# Minibinder design against a Clostridioides peptidoglycan-binding protein

Target sequence: MLKKLKKMLLITCCLFMMSSTAFAETQNSEGKSFTISGYTFMYENAPQEIKDKYKENCLDIGVEPQPNDEIFITPSELKTYSNIDMYSARSSSFTVTYHYSYYKVTGDKNYTVNTSTIVKYGNSGNPVHLVQLLLKKVGYALEVDSQFGNTTLSKVKSFQGSYGLTVDGIVGSATWKKFASATNLD

Starting minibinder: MTFEVDLDKMVQGGKEFDDPDTTSRIVEGIVKQDNEFYALRLRVRRTKDGDGYKYEVESAEYEKIPLE

Co-folded model of the target and the binder:
Amino acid sequence: MLKKLKKMLLITCCLFMMSSTAFAETQNSEGKSFTISGYTFMYENAPQEIKDKYKENCLDIGVEPQPNDEIFITPSELKTYSNIDMYSARSSSFTVTYHYSYYKVTGDKNYTVNTSTIVKYGNSGNPVHLVQLLLKKVGYALEVDSQFGNTTLSKVKSFQGSYGLTVDGIVGSATWKKFASATNLD
Amino acid sequence: MTFEVDLDKMVQGGKEFDDPDTTSRIVEGIVKQDNEFYALRLRVRRTKDGDGYKYEVESAEYEKIPLE
């Protein structure tokens, strides 16, 4: 019988430093952008605390979590979880630009969202992902999981209240425009 | 710097090895050591070993994750 408590290897690693911060801004006369960097976990392999929170967000809006669903967290958020150790996680980043009638996101995901898009409780997908990135850039604490559940609803309402918008929890053209000014994209 | 790593746990997490015929792939993970978090990037080779696989680290890099 092989004794197998847990096979651990000692690995000597060379230092590698890509100069990256959780947030970076670029400005020129024709376009501003910001970049958010962090780590993406796949649901099936994520730490239990992250899996539980994601499952709750999915249940809030009546969807089932899928094995390949992805959750993005920033470095500062890692410390809020008590049990993150030895987990597979992909380094990832997203760059956001604003072009008045649409937003563009590049990096680990690549997509556009027209500012005519309405994003609200119960929605999923790329428009929700963008709302969550914008909320994080403003300074709200939340995971970027592409599910517009109760947490995202609460943060959208807080943003709307703080910036003098109608507090309806619905991201429409006025809220899209305010996001751009609040994140220095315009 | 030297890390104690459960390589099997790190290679479980993605599509790094979706080809059954073996490749060398970059495997990324997060390790906590001495109350600090580190992002590891391992180049890992997989070869068949009975009903499973044997994994070998070909190269390894790390970066400290800044926690503010």

The site on this peptidoglycan-binding protein had two main parts. The binder's first and fourth strands paired with a largely hydrophobic target strand, from Leu9 to Leu15. Its second strand met the target's Asp85 to Ser91, while its third strand and tail covered nearby Tyr39, Leu78 and Ile84. Every structure and binding outcome here came from computation, not experiment. All changes were made in the binder.

## The paired strands and neighbouring helix

The first variant changed methionine 1 to glutamate, alanine 60 to leucine, glutamate 61 to tyrosine and glutamate 68 to tyrosine. It was predicted to bind worse than the start, and no reliable pose emerged. Ala60 had sat against target Cys13 and paired with the Cys14 backbone, where leucine may have been too bulky.

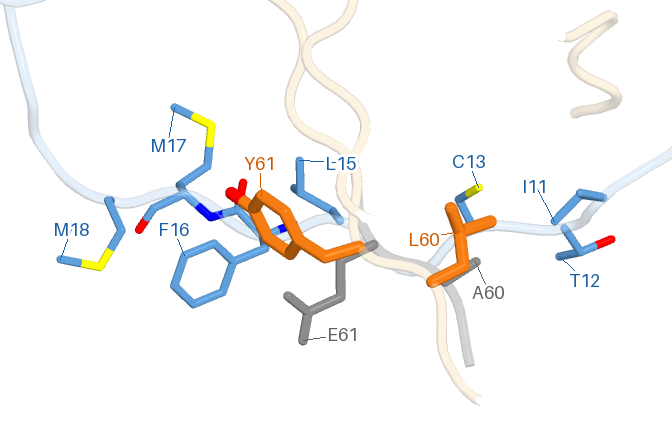
Alanine 60 to leucine and glutamate 61 to tyrosine, overlaid on the earlier pose near target Cys13 and Phe16, with old side chains gray, new ones orange and target residues blue. Here and below, any dashes link polar atoms that lie close in one sampled model; only those that persist from model to model count as bonds in the text.

Changing glutamate 4 to aspartate and glutamate 61 to aspartate left predicted affinity about level, so the start remained the current lead. The shorter Asp4 only grazed target Met8 and Leu10, where glutamate had packed, while Asp61 still reached target Phe16.

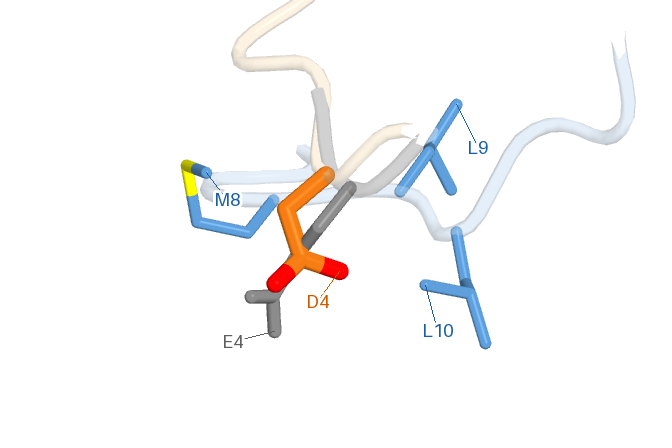
Glutamate 4 to aspartate beside target Met8, Leu9 and Leu10.

With lysine 9 to glycine, lysine 15 to methionine, lysine 32 to phenylalanine and leucine 67 to valine, the modelled interaction got weaker. The complex could not be placed with confidence. Glycine removed a side chain that had rested on target Met86 and Tyr87, and may also have loosened the binder's helix.

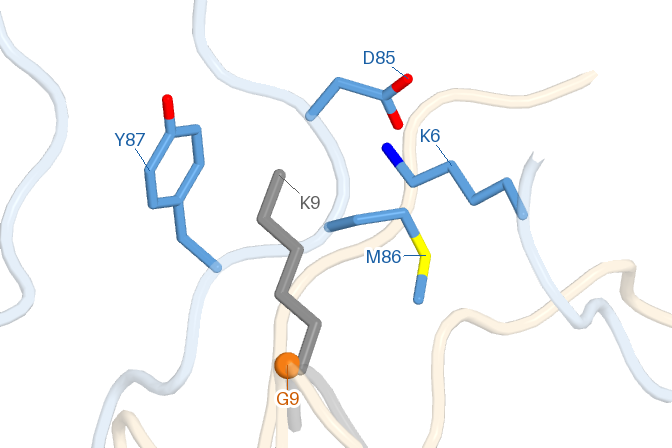
Lysine 9 to glycine, overlaid on the earlier pose near target Asp85, Met86 and Tyr87.

Phenylalanine 3 to isoleucine and glycine 13 to serine made little difference to predicted binding and were not kept. Ile3 preserved the backbone bond to target Ile11 but lost the ring's contact with Cys13, and Ser13 merely brushed target Asn45. A new backbone bond from binder Gly29 to target Ala89 may have helped offset the losses.

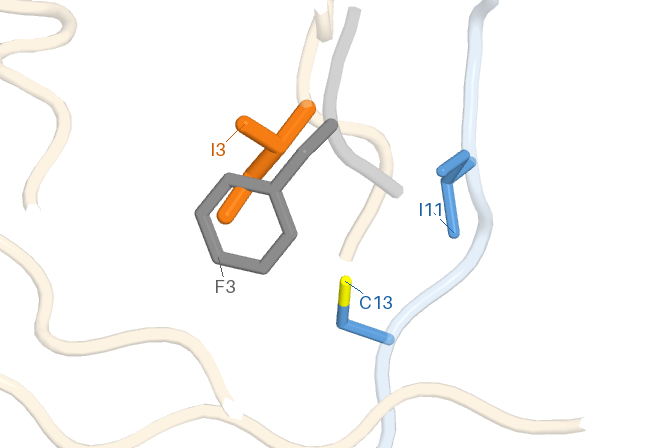
Phenylalanine 3 to isoleucine beside target Ile11 and Cys13.

A variant with glycine 14 to serine and alanine 60 to serine was predicted to bind better and became the current lead. Ser60 kept alanine's contacts and added a hydrogen bond to the backbone of target Thr12, as a small hydroxyl-bearing residue can do beside a strand. Ser14 hardly reached the target, though nearby Lys9 gained a bond to the target's Met86 backbone, so either change could have contributed.

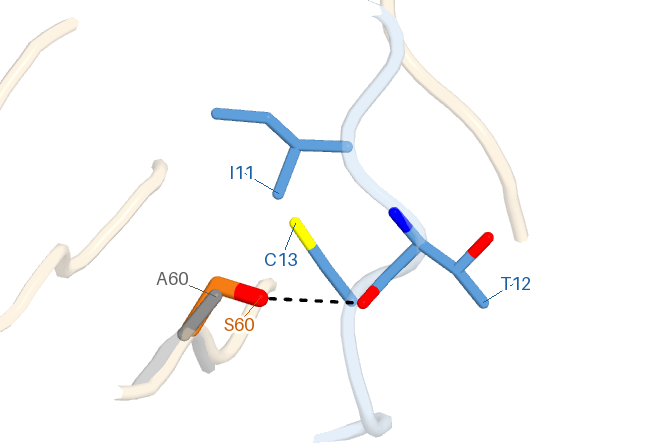
Alanine 60 to serine beside target Ile11, Thr12 and Cys13.

## The central sheet and its edges

Predicted affinity fell sharply with methionine 10 to arginine, lysine 32 to tyrosine and leucine 40 to arginine. No dependable pose was found. Met10 had packed on target Met86 and Leu40 had lain near target Cys13, so both arginines plausibly brought charge into nonpolar surroundings.

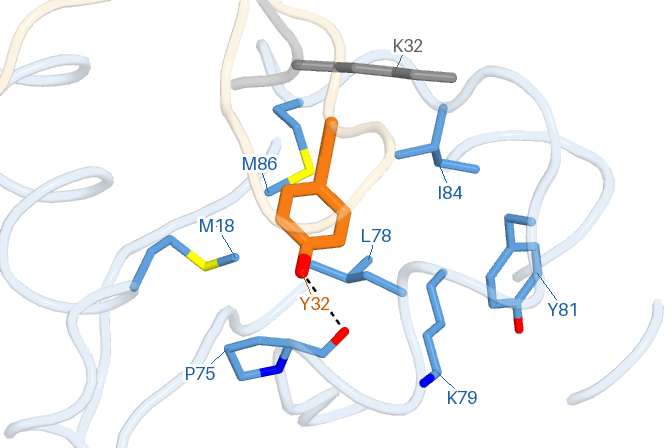
Lysine 32 to tyrosine near target Leu78, Tyr81 and Ile84.

Glutamine 12 to alanine, glutamate 28 to alanine, lysine 32 to methionine and serine 60 to leucine gave what was expected to be a weaker binder. Its placement was uncertain. Leucine could not supply serine's hydrogen bond to target Thr12, and Ala28 lacked the side chain that had reached target Arg90 and Ser91.

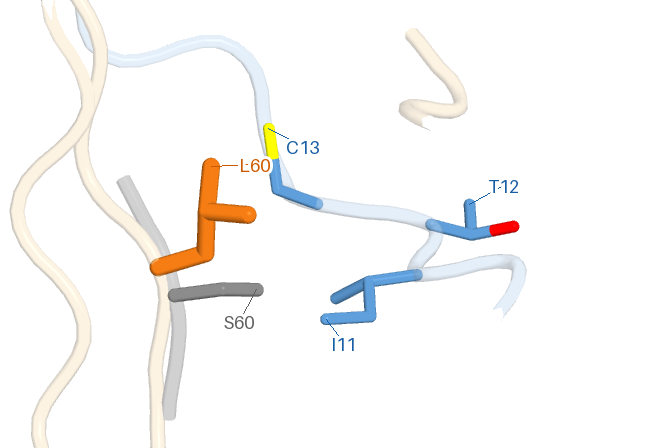
Serine 60 to leucine beside target Ile11, Thr12 and Cys13.

The next variant combined valine 5 to methionine, aspartate 6 to leucine, lysine 15 to glutamine and glutamate 63 to threonine. It was predicted to bind worse, without a trustworthy pose. Val5 had paired with target Leu9 and packed on both Ile11 and Met86, bridging the two parts of the site. Flexible methionine may have suited that spot less than a branched, strand-favoring residue.

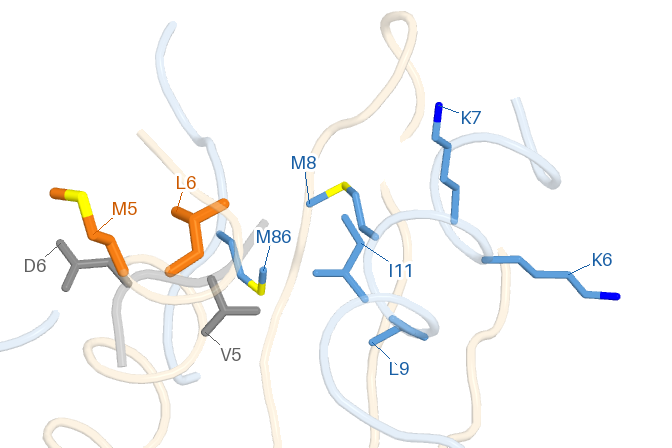
Aspartate 6 to leucine and valine 5 to methionine near target Met8, Leu9, Ile11 and Met86.

After methionine 1 to glutamine, methionine 10 to leucine and glutamate 28 to arginine, the modelled interaction weakened. The pose was again unresolved. Glu28 had lain against target Arg90, so repulsion between arginines was a possible cause, though it was not tested alone.

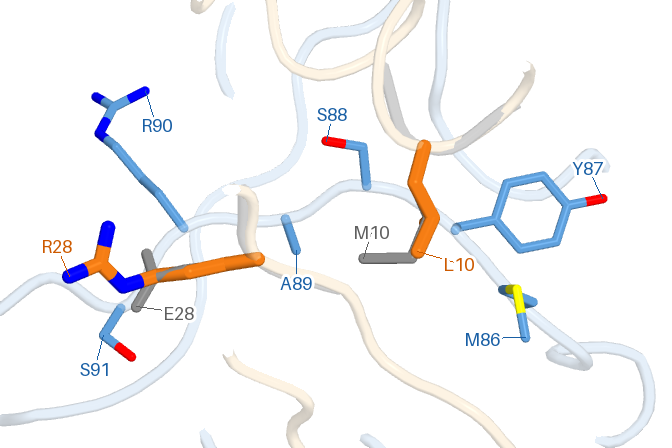
Glutamate 28 to arginine and methionine 10 to leucine along target Met86 to Ser91.

Glycine 13 to serine, leucine 40 to arginine, serine 60 to leucine and isoleucine 65 to methionine were together predicted to bind far worse. The model settled on no clear arrangement. Ser13 had been tolerated earlier, whereas Arg40 and Leu60, both near target Cys13, had appeared only in poorer variants and were likelier suspects.

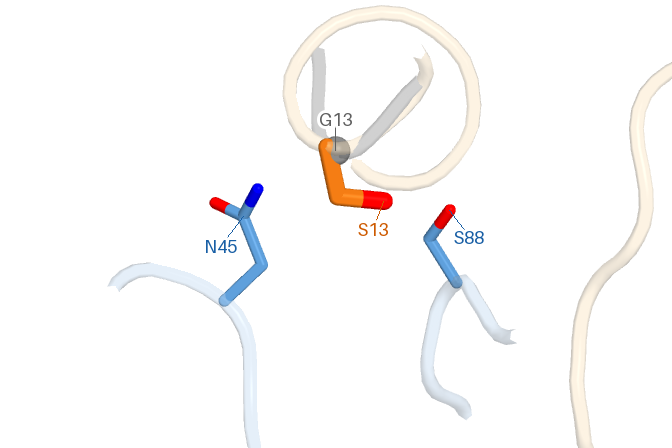
Glycine 13 to serine, overlaid on the earlier pose near target Asn45 and Ser88.

## Around target Met86 and Tyr39

Predicted affinity dropped with leucine 7 to alanine, methionine 10 to tyrosine, valine 57 to phenylalanine and glutamate 63 to methionine. Ala7 gave up most of the contact with target Leu9, although Phe57 now reached it. Tyr10 still covered target Met86, but Lys9 lost its bond to that residue's backbone, and Met63 no longer packed on target Met18. Larger rings evidently did not compensate.

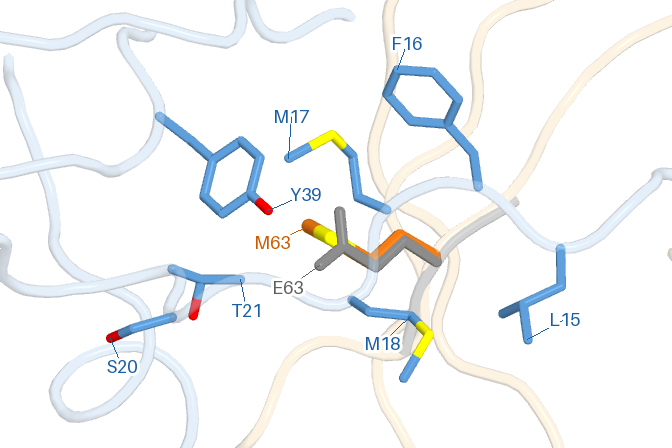
Glutamate 63 to methionine near target Leu15, Phe16, Met18 and Tyr39.

The variant with lysine 9 to histidine and lysine 32 to glutamine was expected to be a weaker binder. His9 retained the bond to the target's Met86 backbone but lost lysine's salt bridge to Asp85 and its packing on Met86 and Tyr87. Gln32 lost the backbone pairing with Asp85. This acidic spot appeared to prefer long, positive neighbours.

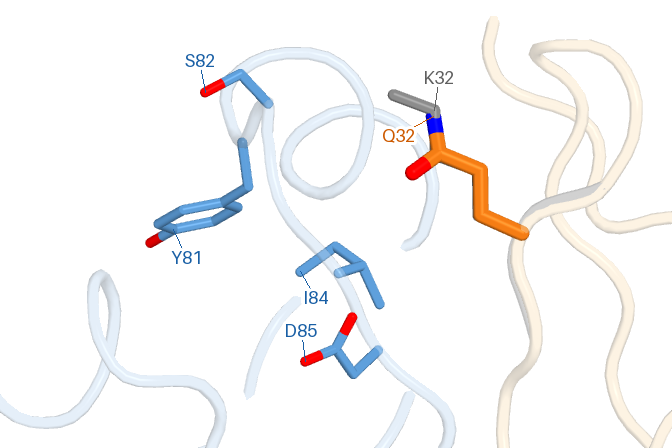
Lysine 32 to glutamine near target Ser82, Ile84 and Asp85.

With methionine 10 to leucine and alanine 39 to phenylalanine, the modelled interaction got stronger, and both changes were carried forward. Leu10 kept target Met86 and added Ser88. Alanine had touched only the target's Tyr39, while the phenylalanine ring also reached Arg90 and Ser91, probably filling spare room. Leu10's presence in an earlier, weaker variant showed why a group's result cannot be assigned to each member.

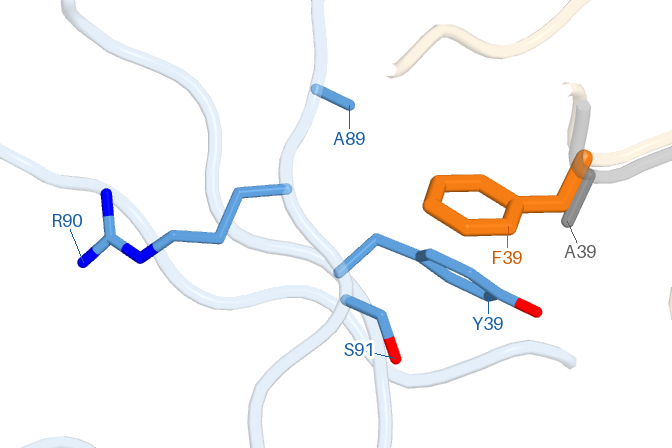
Alanine 39 to phenylalanine beside target Tyr39, Arg90 and Ser91.

## The outer strands and tail

Threonine 2 to lysine, leucine 42 to phenylalanine, glutamate 63 to arginine and isoleucine 65 to methionine lowered predicted affinity greatly. Lys2 lost the hydrogen bond to target Thr12, and Met65 lost target Pro75. Binder Phe37 and Leu67 also slipped off target Leu78 and Lys79, suggesting poorer seating against that helix. Phe42 reached target Cys13 and Arg63 reached Phe16, but these gains did not offset the rest.

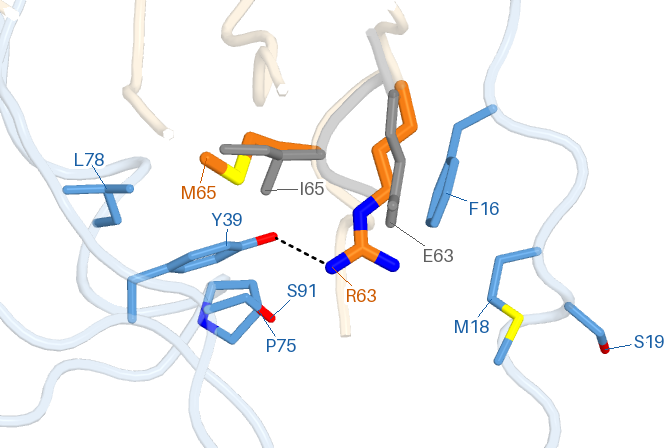
Isoleucine 65 to methionine and glutamate 63 to arginine near target Phe16, Tyr39, Pro75 and Leu78.

Glutamate 4 to isoleucine, glycine 13 to glutamine, arginine 41 to lysine and glutamate 63 to lysine raised predicted affinity, giving a new lead. Ile4 laid a nonpolar side chain across target Met8 and Leu10. Gln13 packed on target Asn45 and Ser88, where glycine had offered only backbone bonds, and Lys63 rested on target Phe16. Lys41 made no lasting contact, so the added packing was the likelier explanation.

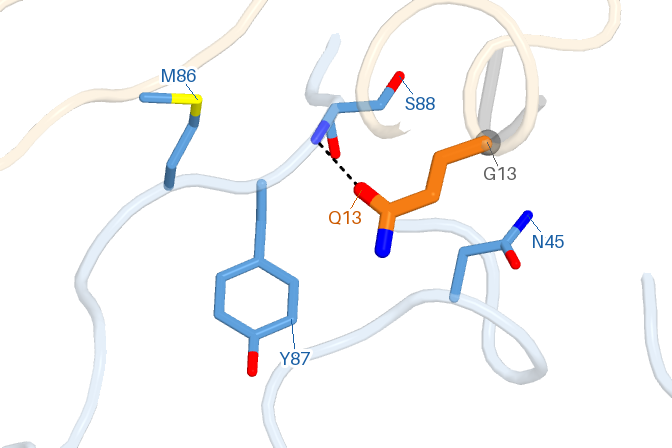
Glycine 13 to glutamine between target Asn45 and Ser88.

The variant with glycine 29 to alanine, phenylalanine 39 to tyrosine and glutamate 68 to aspartate was expected to be a stronger binder and replaced the current lead. Asp68 formed a salt bridge with target Lys79, where glutamate had held no stable contact. The binder's Tyr39 stayed on target Tyr39 and Ser91 but left Phe16, and binder Glu28 regained Arg90 and the Ser91 backbone. Ala29, like glycine, only skimmed the target, so contacts did not explain any part it played.

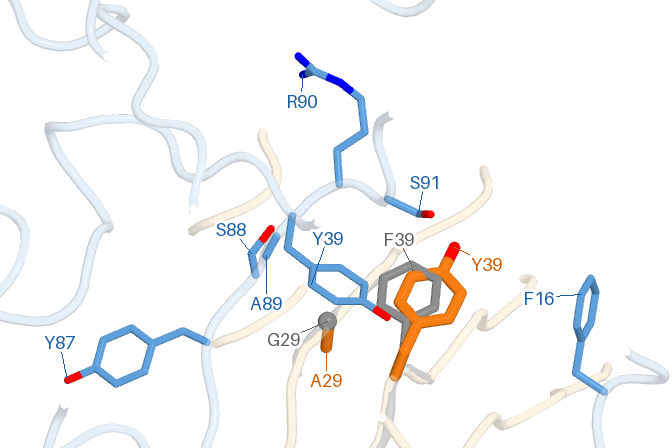
Phenylalanine 39 to tyrosine and glycine 29 to alanine near target Tyr39 and Tyr87 to Ser91.

Phenylalanine 37 to asparagine with proline 66 to glycine was predicted to bind much worse. No convincing pose remained. Phe37 had covered target Leu78 and Ile84, a greasy patch poorly matched by a small amide. Pro66 had scarcely met target Pro75, but glycine may have made the tail too mobile.

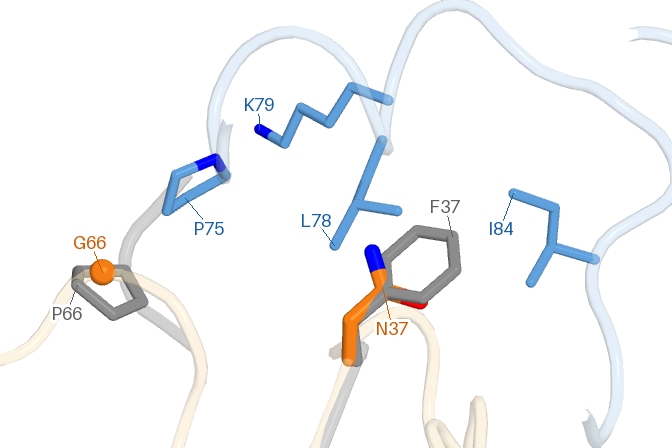
Phenylalanine 37 to asparagine and proline 66 to glycine, overlaid on the earlier pose near target Pro75, Leu78 and Ile84.

## The interface as a whole

The best design was the lead that introduced Ala29, Tyr39 and Asp68. It was predicted to bind far better than the start, with a confidently modelled interface.

Final sequence: MTFIVDLDKLVQQSKEFDDPDTTSRIVEAIVKQDNEFYYLKLRVRRTKDGDGYKYEVESSEYKKIPLD

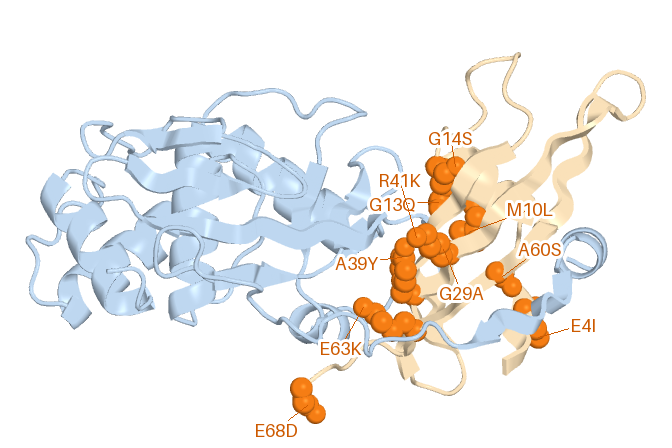
The final complex, with the target pale blue, the binder pale orange and side chains that differ from the start as orange spheres.

The changes always came in groups, so preferences at single positions remain inferences. The predictions favored backbone pairing along target Leu9 to Phe16, through binder residues 1, 3, 5, 60 and 62, and along Asp85 to Ala89, through 28, 30 and 32. They favored nonpolar cover from binder Ile4, Val5 and Leu10 over target Met8, Leu10, Ile11 and Met86, and from Ile30, Phe37 and Ile65 around target Leu78, with an aromatic ring at 39 against the target's Tyr39.

At polar spots, the predictions favored binder Thr2 and a small Ser60 beside target Thr12, and Gln13 near Asn45 and Ser88. Favored charges were complementary: binder Lys9 and Lys32 by target Asp85, Lys15 by Glu44, Glu28 by Arg90 and Asp68 by Lys79. They argued against leucine at binder position 60, arginine at 10, 28 or 40, methionine at 65, replacing either lysine near Asp85, and giving up Phe37 together with Pro66.